# Fitting an antibody to a Neobacillus esterase

A glutamine at the end of a helix lies at the center of this site, where several heavy-chain residues of the starting antibody meet. The target is a GDSL-type esterase/lipase family protein from Neobacillus, and the binder is an antibody Fv. All structures and outcomes here are model predictions, and none comes from an experiment.

Target sequence: MDQVQTAFSNNLQDISGRIHTLNPYATIIFLELYNPLPPSTQIYPLADKLLPKWNLKIYEVANQYPSSVVVETTKVINGKRLDNLSPDGVHPNSAGYTAISEQMILQLKHQYRKQAV

Starting design: VH: EVQLQESGPSLVKPSQTLSLTCSVTGDSVTSQSRSWIRKFPGNKLEYMGYIYIDGRTYYHPSLKSRISITRDTSKNQHYLQLSSVTTEDTATYYCANIQGTYWGEGTLVTVSA VL: DIVLTQSPATLSVTPGDSVSLSCRASQSVGIRLHWYQQKSHESPRLLIKYAMALQSGIPSRFSGSGSGTDFTLSINSVETEDFGMYFCQQLYTNHKTFGGGTKLEIK

The two are predicted to dock like this:
């Protein structure tokens, strides 16, 4: 598990570095990994325990780059917000994608203010 | 093993420039973003600024006119310069990586006539 | 910009007690909050990263919780080596502001 999370972190850092080499002023937008399962689901406690560890790596990579934004996907796409999930219970529906877009705009506005200073 | 060590003068006169060096061993200075933090008498910590992996800098707005953070890849060092110091700049100065996982031992700098 | 208010300013306890230290942000910082310990004559030591994640090498009696504006550092069964200063730090803005600290001292 730790080796897989380390590989994930290293791959994210490599991807971010390659994007930065191509355009050092690009804004890199990371999205949190979300758990779409309802809390009543049998495997929910395992997913709920593990997912924050993966998201931690995303936040750590983003912190290394000035043009990085992390969208708080888990606030709007989760098993407590079925109104934002498609009938398959995994993918966002139209309302879900709208909620993600609103979170993205908020984070981009915040990032713009940090860079303008 | 990664180690950070601050070096520089312990006493600086008002209006002069405070210059500190952070020496990095066990890691490349460009492998992570590098930071300077200071602790004032009374245990107040201030994040002064940092230099990103790509060399761009961020400086705290209250210091922006007086602070410079640079690095030298060949010496594996990064540097703090703080100009026009006053007695209010008396503090223990630390270098750290931006994630906060590695810190230098800190160096007390006193600004006094 | 963002103000982090730590309370109490001083907390006096007996070894073996369990304690909670508070950090309150003036605006939401999501989970971008770190906790540090600093003992006399030592550098800060990272305890908790991103609100809840225990840093490698830190004893499991330390834990973090919270998100948004209200954060808690908990120490289960305080040991004599735990006395010292505790600081929170937000990483949401580039300022990366620290709180004013809580002193954990022996009763």
């Amino acid at each position: 598990m730790d080796q897989v999370q380390t590989a994930f972190s290293n791959n994210l850092q490599d991807i971010s570095g390659r994007i930065h080499t191509l355009n050092p002023y690009a804004t890199i937008i990371f999205l949190e990994l979300y758990n779409p399962l309802p809390p009543s689901t049998q495997i929910y406690p395992l997913a709920d325990k593990l997912l924050p560890k993966w998201n931690l790596k995303i936040y750590e990579v983003a912190n290394q780059y000035p043009s990085s934004v992390v969208v708080e996907t888990t606030k709007v796409i989760n098993g407590k917000r079925l109104d934002n999930l498609s009938p398959d219970g995994v993918h966002p529906n139209s309302a879900g994608y709208t909620a993600i877009s609103e979170q993205m705009i908020l984070q981009l506005k915040h990032q713009y203010r940090k860079q303008a200073v | 093993e990664v180690q950070l060590q601050e070096s520089g003068p312990s006493l600086v006169k008002p209006s002069q420039t405070l210059s500190l060096t952070c020496s990095v061993t066990g890691d490349s200075v460009t492998s992570q973003s590098r930071s300077w933090i200071r602790k004032f008498p009374g245990n107040k910590l201030e994040y002064m600024g940092y230099i990103y992996i790509d060399g761009r800098t961020y400086y705290h707005p209250s210091l922006k006119s007086r602070i410079s953070i640079t690095r030298d890849t060949s010496k594996n060092q990064h540097y703090l310069q703080l100009s026009s110091v006053t007695t209010e700049d008396t503090a223990t100065y630390y270098c750290a990586n931006i994630q906060g996982t590695y810190w230098g031992e800190g160096t007390l700098v006193t600004v006094s006539a | 910009d963002i103000v982090l208010t730590q309370s109490p300013a001083t907390l006096s306890v007996t070894p073996g007690d369990s304690v909670s230290l508070s950090c309150r942000a003036s605006q939401s910082v999501g989970i971008r909050l770190h906790w540090y310990q600093q003992k006399s004559h030592e550098s800060p030591r990272l305890l908790i990263k991103y609100a809840m994640a225990l840093q490698s090498g830190i004893p499991s009696r330390f834990s973090g919780s919270g998100s948004g504006t209200d954060f808690t550092l908990s120490i289960n069964s305080v040991e004599t080596e735990d006395f010292g200063m505790y600081f929170c730090q937000q990483l949401y803005t580039n300022h990366k502001t620290f709180g004013g600290g809580t002193k954990l001292e022996i009763k």

HC and LC mark the binder's heavy and light chains, and residues without either label belong to the target. Numbering is sequential along each chain rather than by an antibody scheme. Each round mutates the baseline, the best design so far, and only favorable rounds are carried forward.

## CDR-H2 and the surrounding light-chain loops

Problem 1: HC Ile53 rests against Gln64, while LC Gly30 grazes Glu72. What do HC I53L and LC G30K do together?

Solution: The pair is computed to be strongly unfavorable. The leucine adds Tyr65 and the lysine forms a salt bridge with Glu72, but HC Arg56 leaves Pro66 and LC Tyr92 loses its packing against His110. These losses may outweigh the local gains.

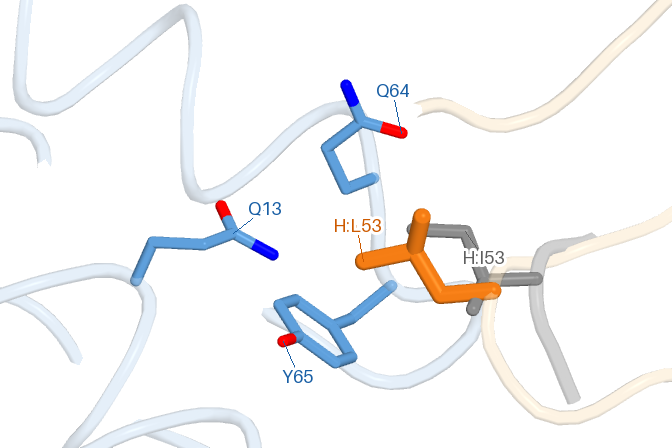
HC I53L beside target Gln13, Gln64 and Tyr65, with the old side chain gray, the new one orange and the target blue. Each close-up shows one of several predicted models, with close polar atoms joined by dashes; the text follows the consensus of the predictions, so the two can differ.

Problem 2: HC Tyr52 covers Gln64, Tyr65 and Pro66, and HC Ile98 brushes Asn63 and Gln64. How do HC Y52F and HC I98L fare?

Solution: This round is computed to be strongly unfavorable. Phenylalanine keeps only Pro66, leucine skims Asn63, and HC Ser33 loses its hydrogen bond to the Gln64 backbone. Even conservative mutations can apparently loosen the fit around Gln64.

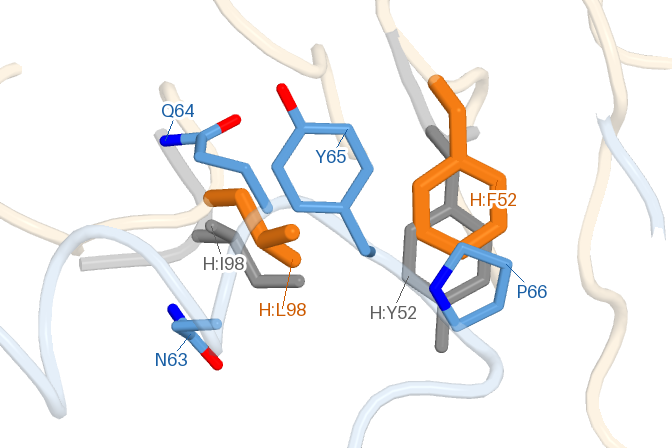
HC Y52F and HC I98L near target Asn63, Gln64, Tyr65 and Pro66.

Problem 3: What if HC I53N alone makes the side chain lying against Gln64 polar?

Solution: The mutation is computed to be unfavorable. Asparagine finds no lasting partner, HC Ser33 loses hydrogen bonds to Gln64, and HC Arg56 leaves Pro66. The cost may lie in disturbing these neighbors.

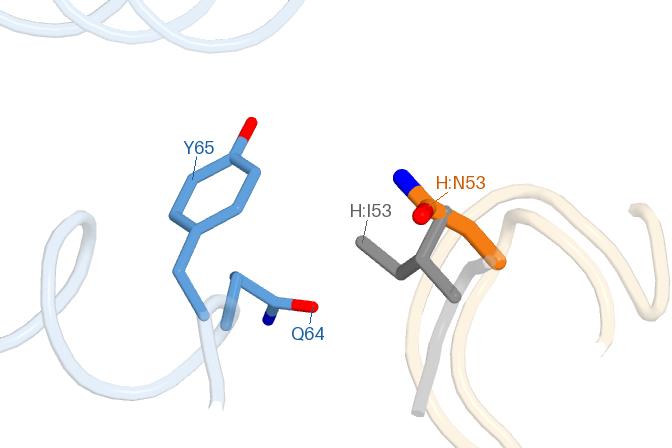
HC I53N beside target Gln64 and Tyr65.

Problem 4: LC Ala53 touches Leu56. What comes of enlarging it with LC A53F?

Solution: The effect is computed to be neutral, so alanine stays. The ring reaches Pro52 and Lys53 as well as Leu56, and LC Thr93 meets Lys114. The contacts do not explain the lack of benefit.

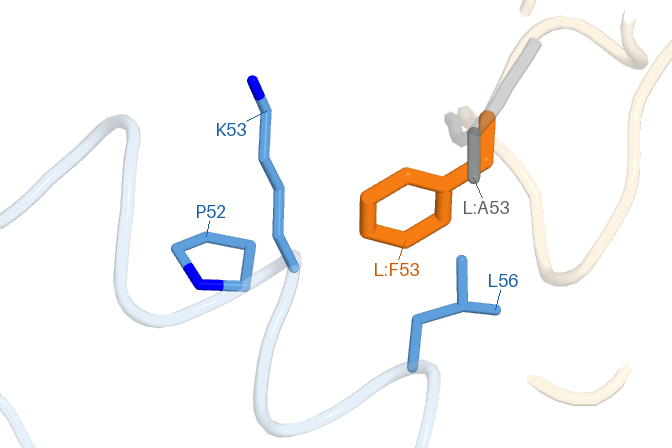
LC A53F with target Pro52, Lys53 and Leu56.

Problem 5: HC Tyr52 spans Gln64 to Pro66. LC Tyr92 leans on His110, and its backbone hydrogen-bonds to His110 and Lys114. What follows from HC Y52R with LC Y92H?

Solution: Together they are computed to be strongly unfavorable. The antibody cannot be placed reliably on the target, so there are no contacts to interpret, and neither mutation can be singled out.

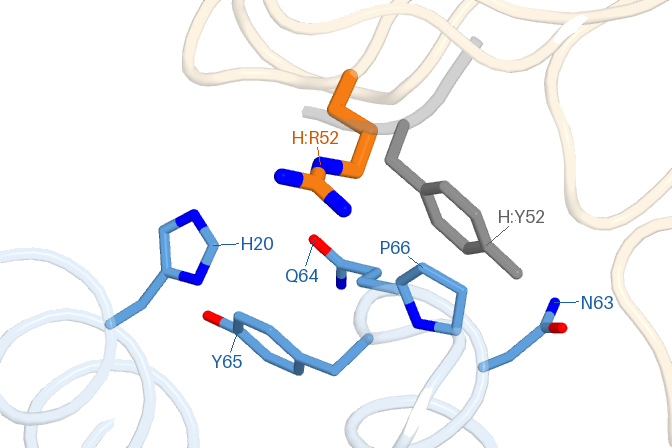
HC Y52R near target His20, Gln64, Tyr65 and Pro66.

Problem 6: What happens when HC Y52V swaps that same ring over Gln64, Tyr65 and Pro66 for a short, branched side chain?

Solution: Valine is computed to be favorable and enters the baseline. It keeps Tyr65 and Pro66, while HC Ile98 settles against Gln64 and hydrogen-bonds through its backbone to Asn63. Pro66 gains LC Asn94 and loses HC Arg56. A compact hydrophobic group probably lets CDR-H3 approach the helix.

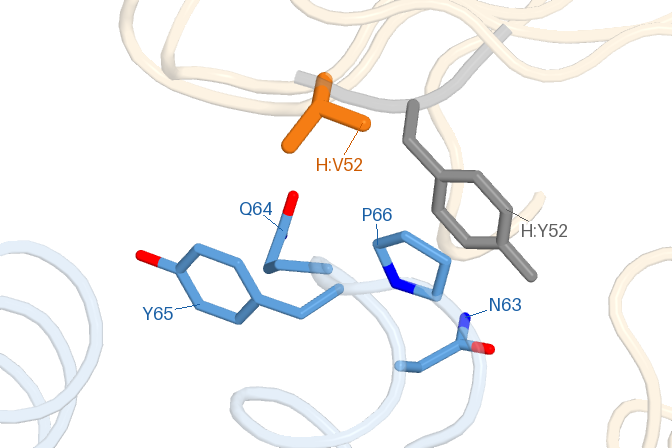
HC Y52V with target Asn63, Gln64, Tyr65 and Pro66.

## Around Tyr59 and Glu60

Problem 7: LC Arg32 lies against Tyr59, and LC His95 has no regular target partner. How does the design respond to LC R32K and LC H95N?

Solution: The pair is computed to be neutral and is set aside. Lysine keeps Tyr59, and asparagine stays unengaged. HC Asp54 gains a hydrogen bond to His20, perhaps offsetting packing lost by HC Val52 and HC Ile98.

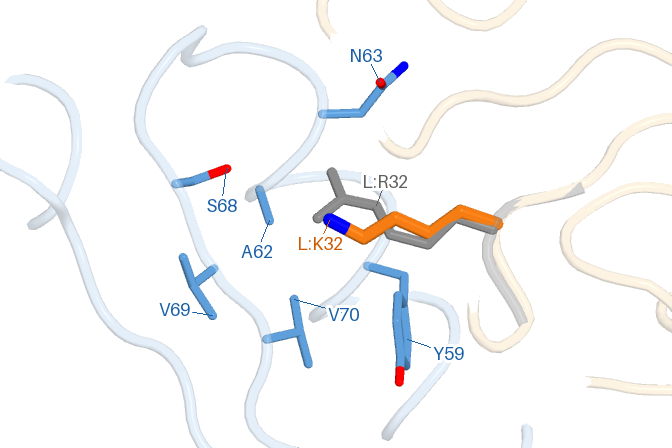
LC R32K near target Tyr59, Asn63 and Ser68.

Problem 8: HC Ile53 now touches Gln13 and Gln64, HC Arg56 lies on Pro24 and bonds to its backbone, and LC Arg32 meets Tyr59. What about HC I53L, HC R56S and LC R32K?

Solution: The combination is computed to be favorable, and all three join the baseline. Leucine and lysine keep the old partners, while serine hydrogen-bonds to His20. HC Asp54 bonds to Thr21, and LC Asn94 to the Pro66 backbone. Shortening HC Arg56 may let its loop settle closer, though no round isolates that mutation.

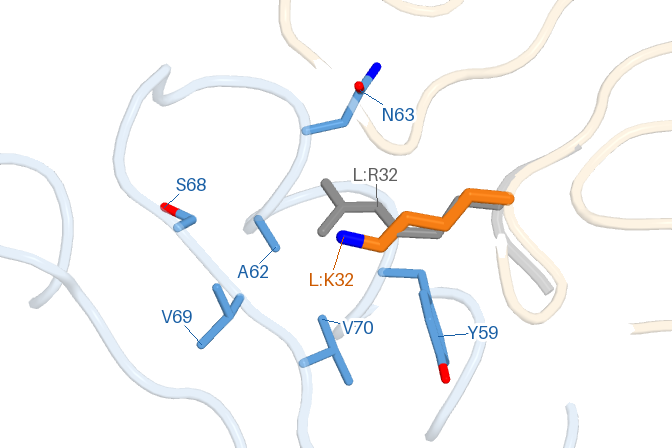
LC R32K with target Tyr59, Ala62 and Val70.

Problem 9: HC Gln99 hydrogen-bonds to Asn63 and the Glu60 backbone, LC Ile31 contacts Tyr59, and LC Thr93 contacts Lys114. What does trimming them with HC Q99N, LC I31V and LC T93S do?

Solution: Trimming is computed to be neutral, leaving the baseline unchanged. Asparagine and valine preserve the contacts, while serine only grazes Lys114. Chemistry seems to matter more here than exact length.

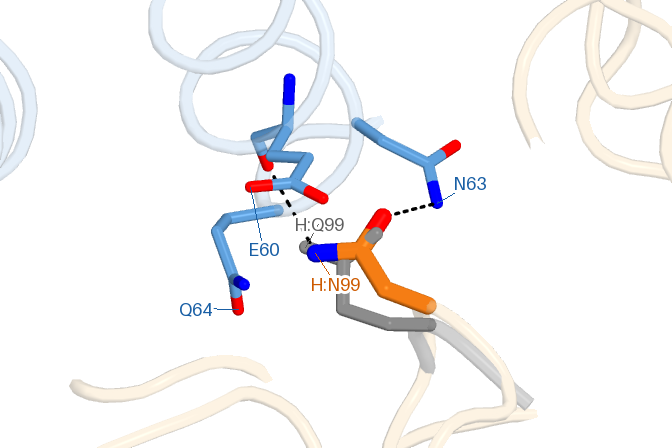
HC Q99N beside target Glu60, Asn63 and Gln64.

Problem 10: Framework residue LC Lys49 forms a salt bridge with Glu60. LC Tyr50 covers Leu56, Tyr59 and Glu60 and hydrogen-bonds to the Tyr59 backbone. How do LC K49L and LC Y50F fare?

Solution: They are computed to be strongly unfavorable. Leucine meets Leu56 and phenylalanine keeps the ring's packing, but both polar links vanish, as do bonds from HC Ser33 to Gln64. Hydrophobic contact probably cannot replace the lost charge and hydroxyl together.

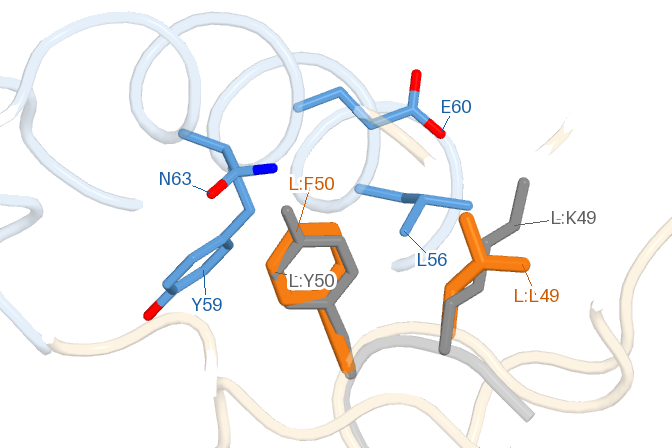
LC Y50F and LC K49L with target Leu56, Tyr59 and Glu60.

Problem 11: LC Lys32 rests on Tyr59. What if LC K32F puts an aromatic ring there?

Solution: The swap is computed to be strongly unfavorable. Phenylalanine still meets Tyr59, but the antibody shifts, breaking bonds from HC Ser33 to Gln64 and parting HC Tyr50 from Pro66. The spot seems to suit a flexible, positive side chain such as lysine or arginine.

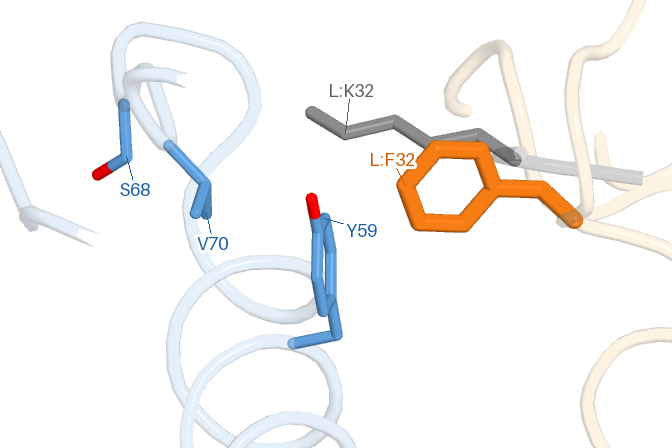
LC K32F near target Tyr59, Ser68 and Val70.

## CDR-L3 and CDR-H2 around the helix end

Problem 12: LC Leu91 skims Asn63, LC Tyr92 contacts His110, and LC Thr93 contacts Lys114. What results from LC L91Y, LC Y92P and LC T93I?

Solution: The rebuilt loop is computed to be unfavorable. Tyrosine bonds to the Tyr59 backbone and joins proline against Asn63, while isoleucine covers His110 and Lys114. Heavy-chain contacts around Gln64 rearrange. Proline may constrain the loop awkwardly, but the contacts give no clear cause.

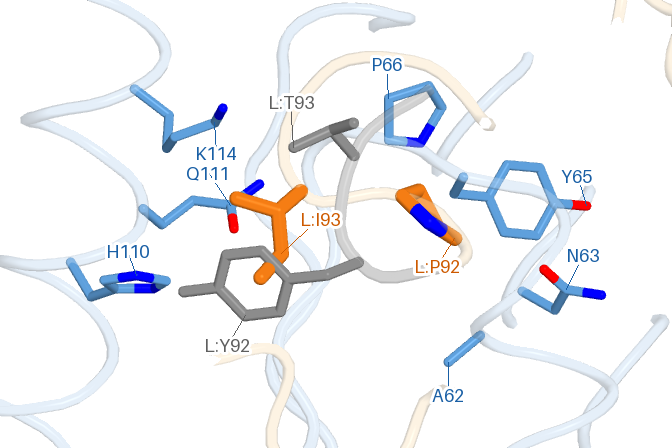
LC Y92P and LC T93I near target Asn63, His110 and Lys114, with the old binder laid onto the new pose.

Problem 13: HC Leu53 touches Gln13 and Gln64. What does removing its side chain with HC L53G do?

Solution: Removal is computed to be neutral, and leucine stays. Glycine makes no lasting contact, yet the neighbors keep theirs, unlike with asparagine in round 3. The leucine's packing appears dispensable in this baseline.

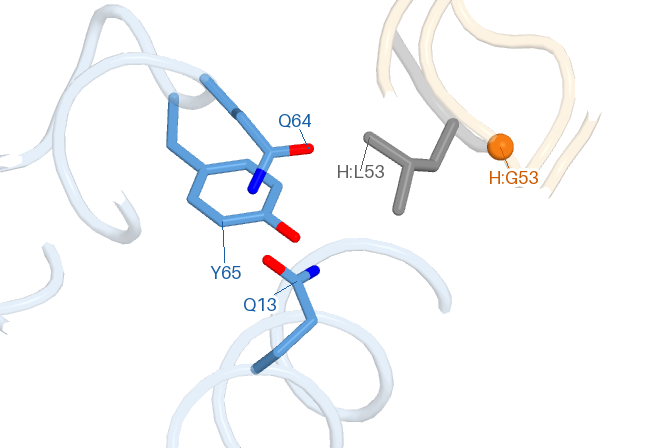
HC L53G beside target Gln13, Gln64 and Tyr65.

Problem 14: LC Leu91, LC Tyr92 and LC Thr93 still face Asn63, His110 and Lys114, respectively. What about LC L91Y, LC Y92L and LC T93S?

Solution: This set is computed to be strongly unfavorable. Tyrosine lies against Asn63, but leucine and serine make only glancing contacts, and heavy-chain bonds to Asn63 and Gln64 break. Losing the hold on His110 and Lys114 may unsettle both chains.

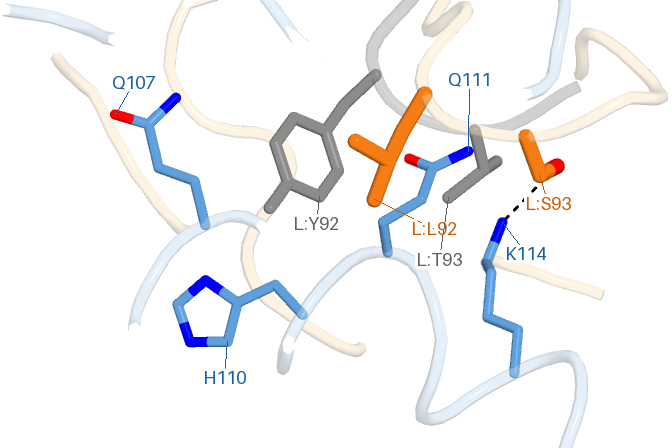
LC Y92L and LC T93S with target His110, Gln111 and Lys114.

Problem 15: HC Leu53 meets Gln13 and Gln64, while LC Asn94 touches Pro66 and bonds to its backbone. How do HC L53H and LC N94G fare?

Solution: The pair is computed to be favorable and is carried forward. Histidine sits against Gly17 and hydrogen-bonds to Tyr65, while glycine merely brushes Pro66. HC Ser33 loses bonds to Gln64, but HC Tyr50 gains one to that residue's backbone, and HC Asp54 gains one to His20. This new polar network may explain the result, though the two mutations cannot be separated.

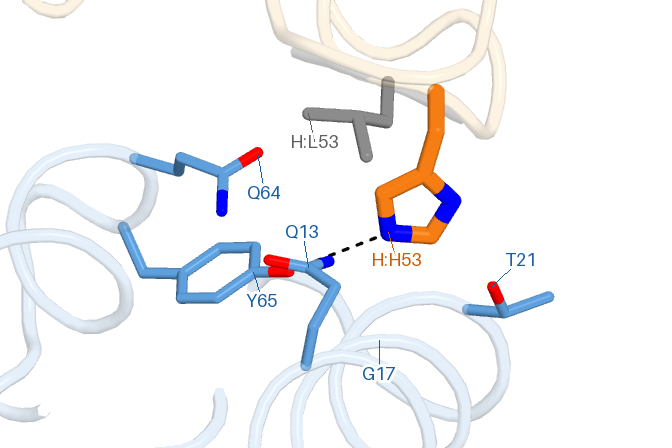
HC L53H among target Gly17, Thr21, Gln64 and Tyr65.

## The His20 and Thr21 edge

Problem 16: HC Tyr58 bonds to His20 and lies against it and Pro66. LC Lys32 touches Tyr59, and LC Tyr92 bonds to His110 and Gln111. What follows from HC Y58K, LC K32P and LC Y92G?

Solution: The trio is computed to be strongly unfavorable. No trustworthy arrangement of the complex emerges. Altering three contact patches at once probably removes too much support.

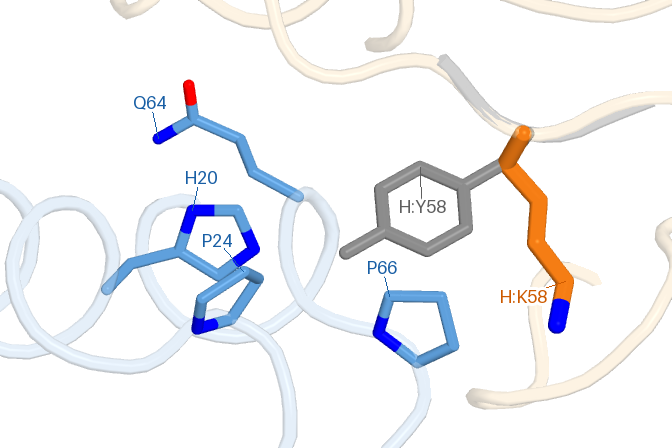
HC Y58K near target His20, Pro24 and Pro66, with the variant laid onto the earlier design's pose.

Problem 17: HC Asp54 hydrogen-bonds to His20 and Thr21, HC Tyr58 to His20, and LC Tyr92 to His110 and Gln111. What do HC D54I, HC Y58N and LC Y92G do?

Solution: These mutations are computed to be unfavorable. Isoleucine touches His20 and Thr21 without bonding, asparagine keeps only Pro66, and glycine has no stable partner. The lost hydrogen bonds are a likely cost.

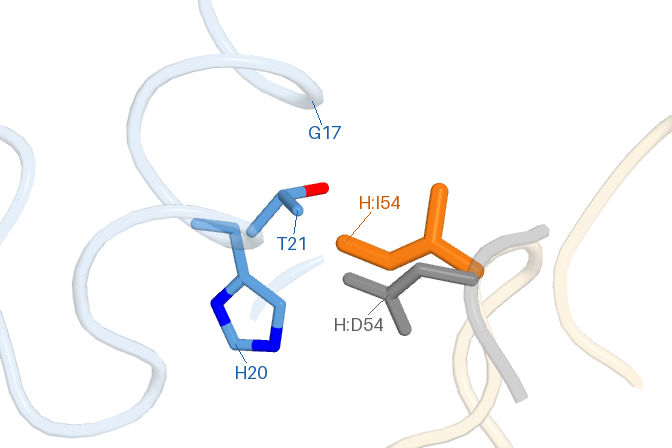
HC D54I beside target Gly17, His20 and Thr21.

Problem 18: HC Ser56 now only grazes His20 and Pro24. What changes with HC S56H?

Solution: The result is computed to be neutral, so serine stays. Histidine lies against both residues, and HC Val52 reaches His20. Extra packing at this edge seems to add little.

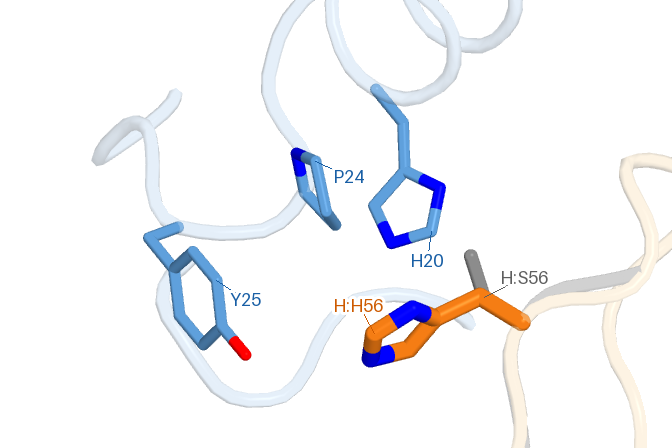
HC S56H with target His20, Pro24 and Tyr25.

## The whole interface

The best design comes from round 15 and carries HC Y52V, HC I53H, HC R56S, LC R32K and LC N94G. Compared with the start, it is computed to be strongly favorable, and its interface is predicted with confidence.

Final design: VH: EVQLQESGPSLVKPSQTLSLTCSVTGDSVTSQSRSWIRKFPGNKLEYMGYIVHDGSTYYHPSLKSRISITRDTSKNQHYLQLSSVTTEDTATYYCANIQGTYWGEGTLVTVSA VL: DIVLTQSPATLSVTPGDSVSLSCRASQSVGIKLHWYQQKSHESPRLLIKYAMALQSGIPSRFSGSGSGTDFTLSINSVETEDFGMYFCQQLYTGHKTFGGGTKLEIK

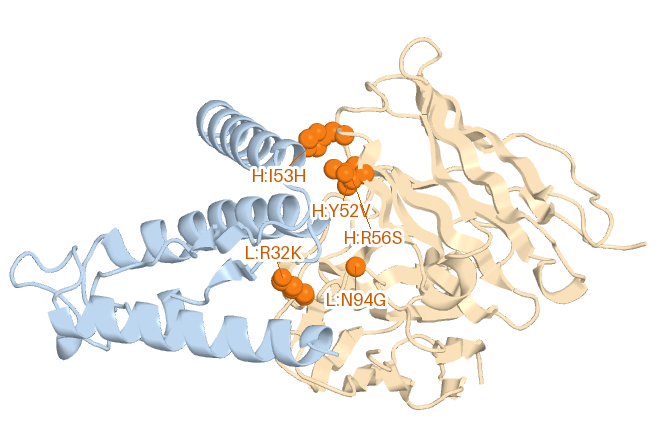
The final complex, with the target pale blue, the binder pale orange and side chains that differ from the start as orange spheres.

Along the central helix, the predictions favor packing combined with polar links. LC Lys49 pairs with Glu60, LC Tyr50 bonds to the Tyr59 backbone, and a flexible, positive residue at LC 32 lies against Tyr59. An amide at HC 99 bridges Glu60 and Asn63, LC Lys96 also bonds to Asn63, and HC Ser33 and HC Tyr50 hold Gln64.

On the flanks, they favor a compact valine at HC 52, hydrogen-bonding HC Asp54 and HC Tyr58 toward the His20 edge, and LC Tyr92 against His110 and Gln111. HC His53, HC Ser56 and LC Gly94 are favored as parts of combinations, and the support for most retained residues likewise comes from grouped mutations or contacts alone.

The predictions argue against phenylalanine at LC 32, asparagine at HC 53, stripping the polar groups from LC 49 and LC 50 together, and giving up bonds to Gln64 without replacing them. Every round that replaces LC Tyr92 is computed to be unfavorable, and simply adding bulk at LC 53 or HC 56 brings no predicted gain.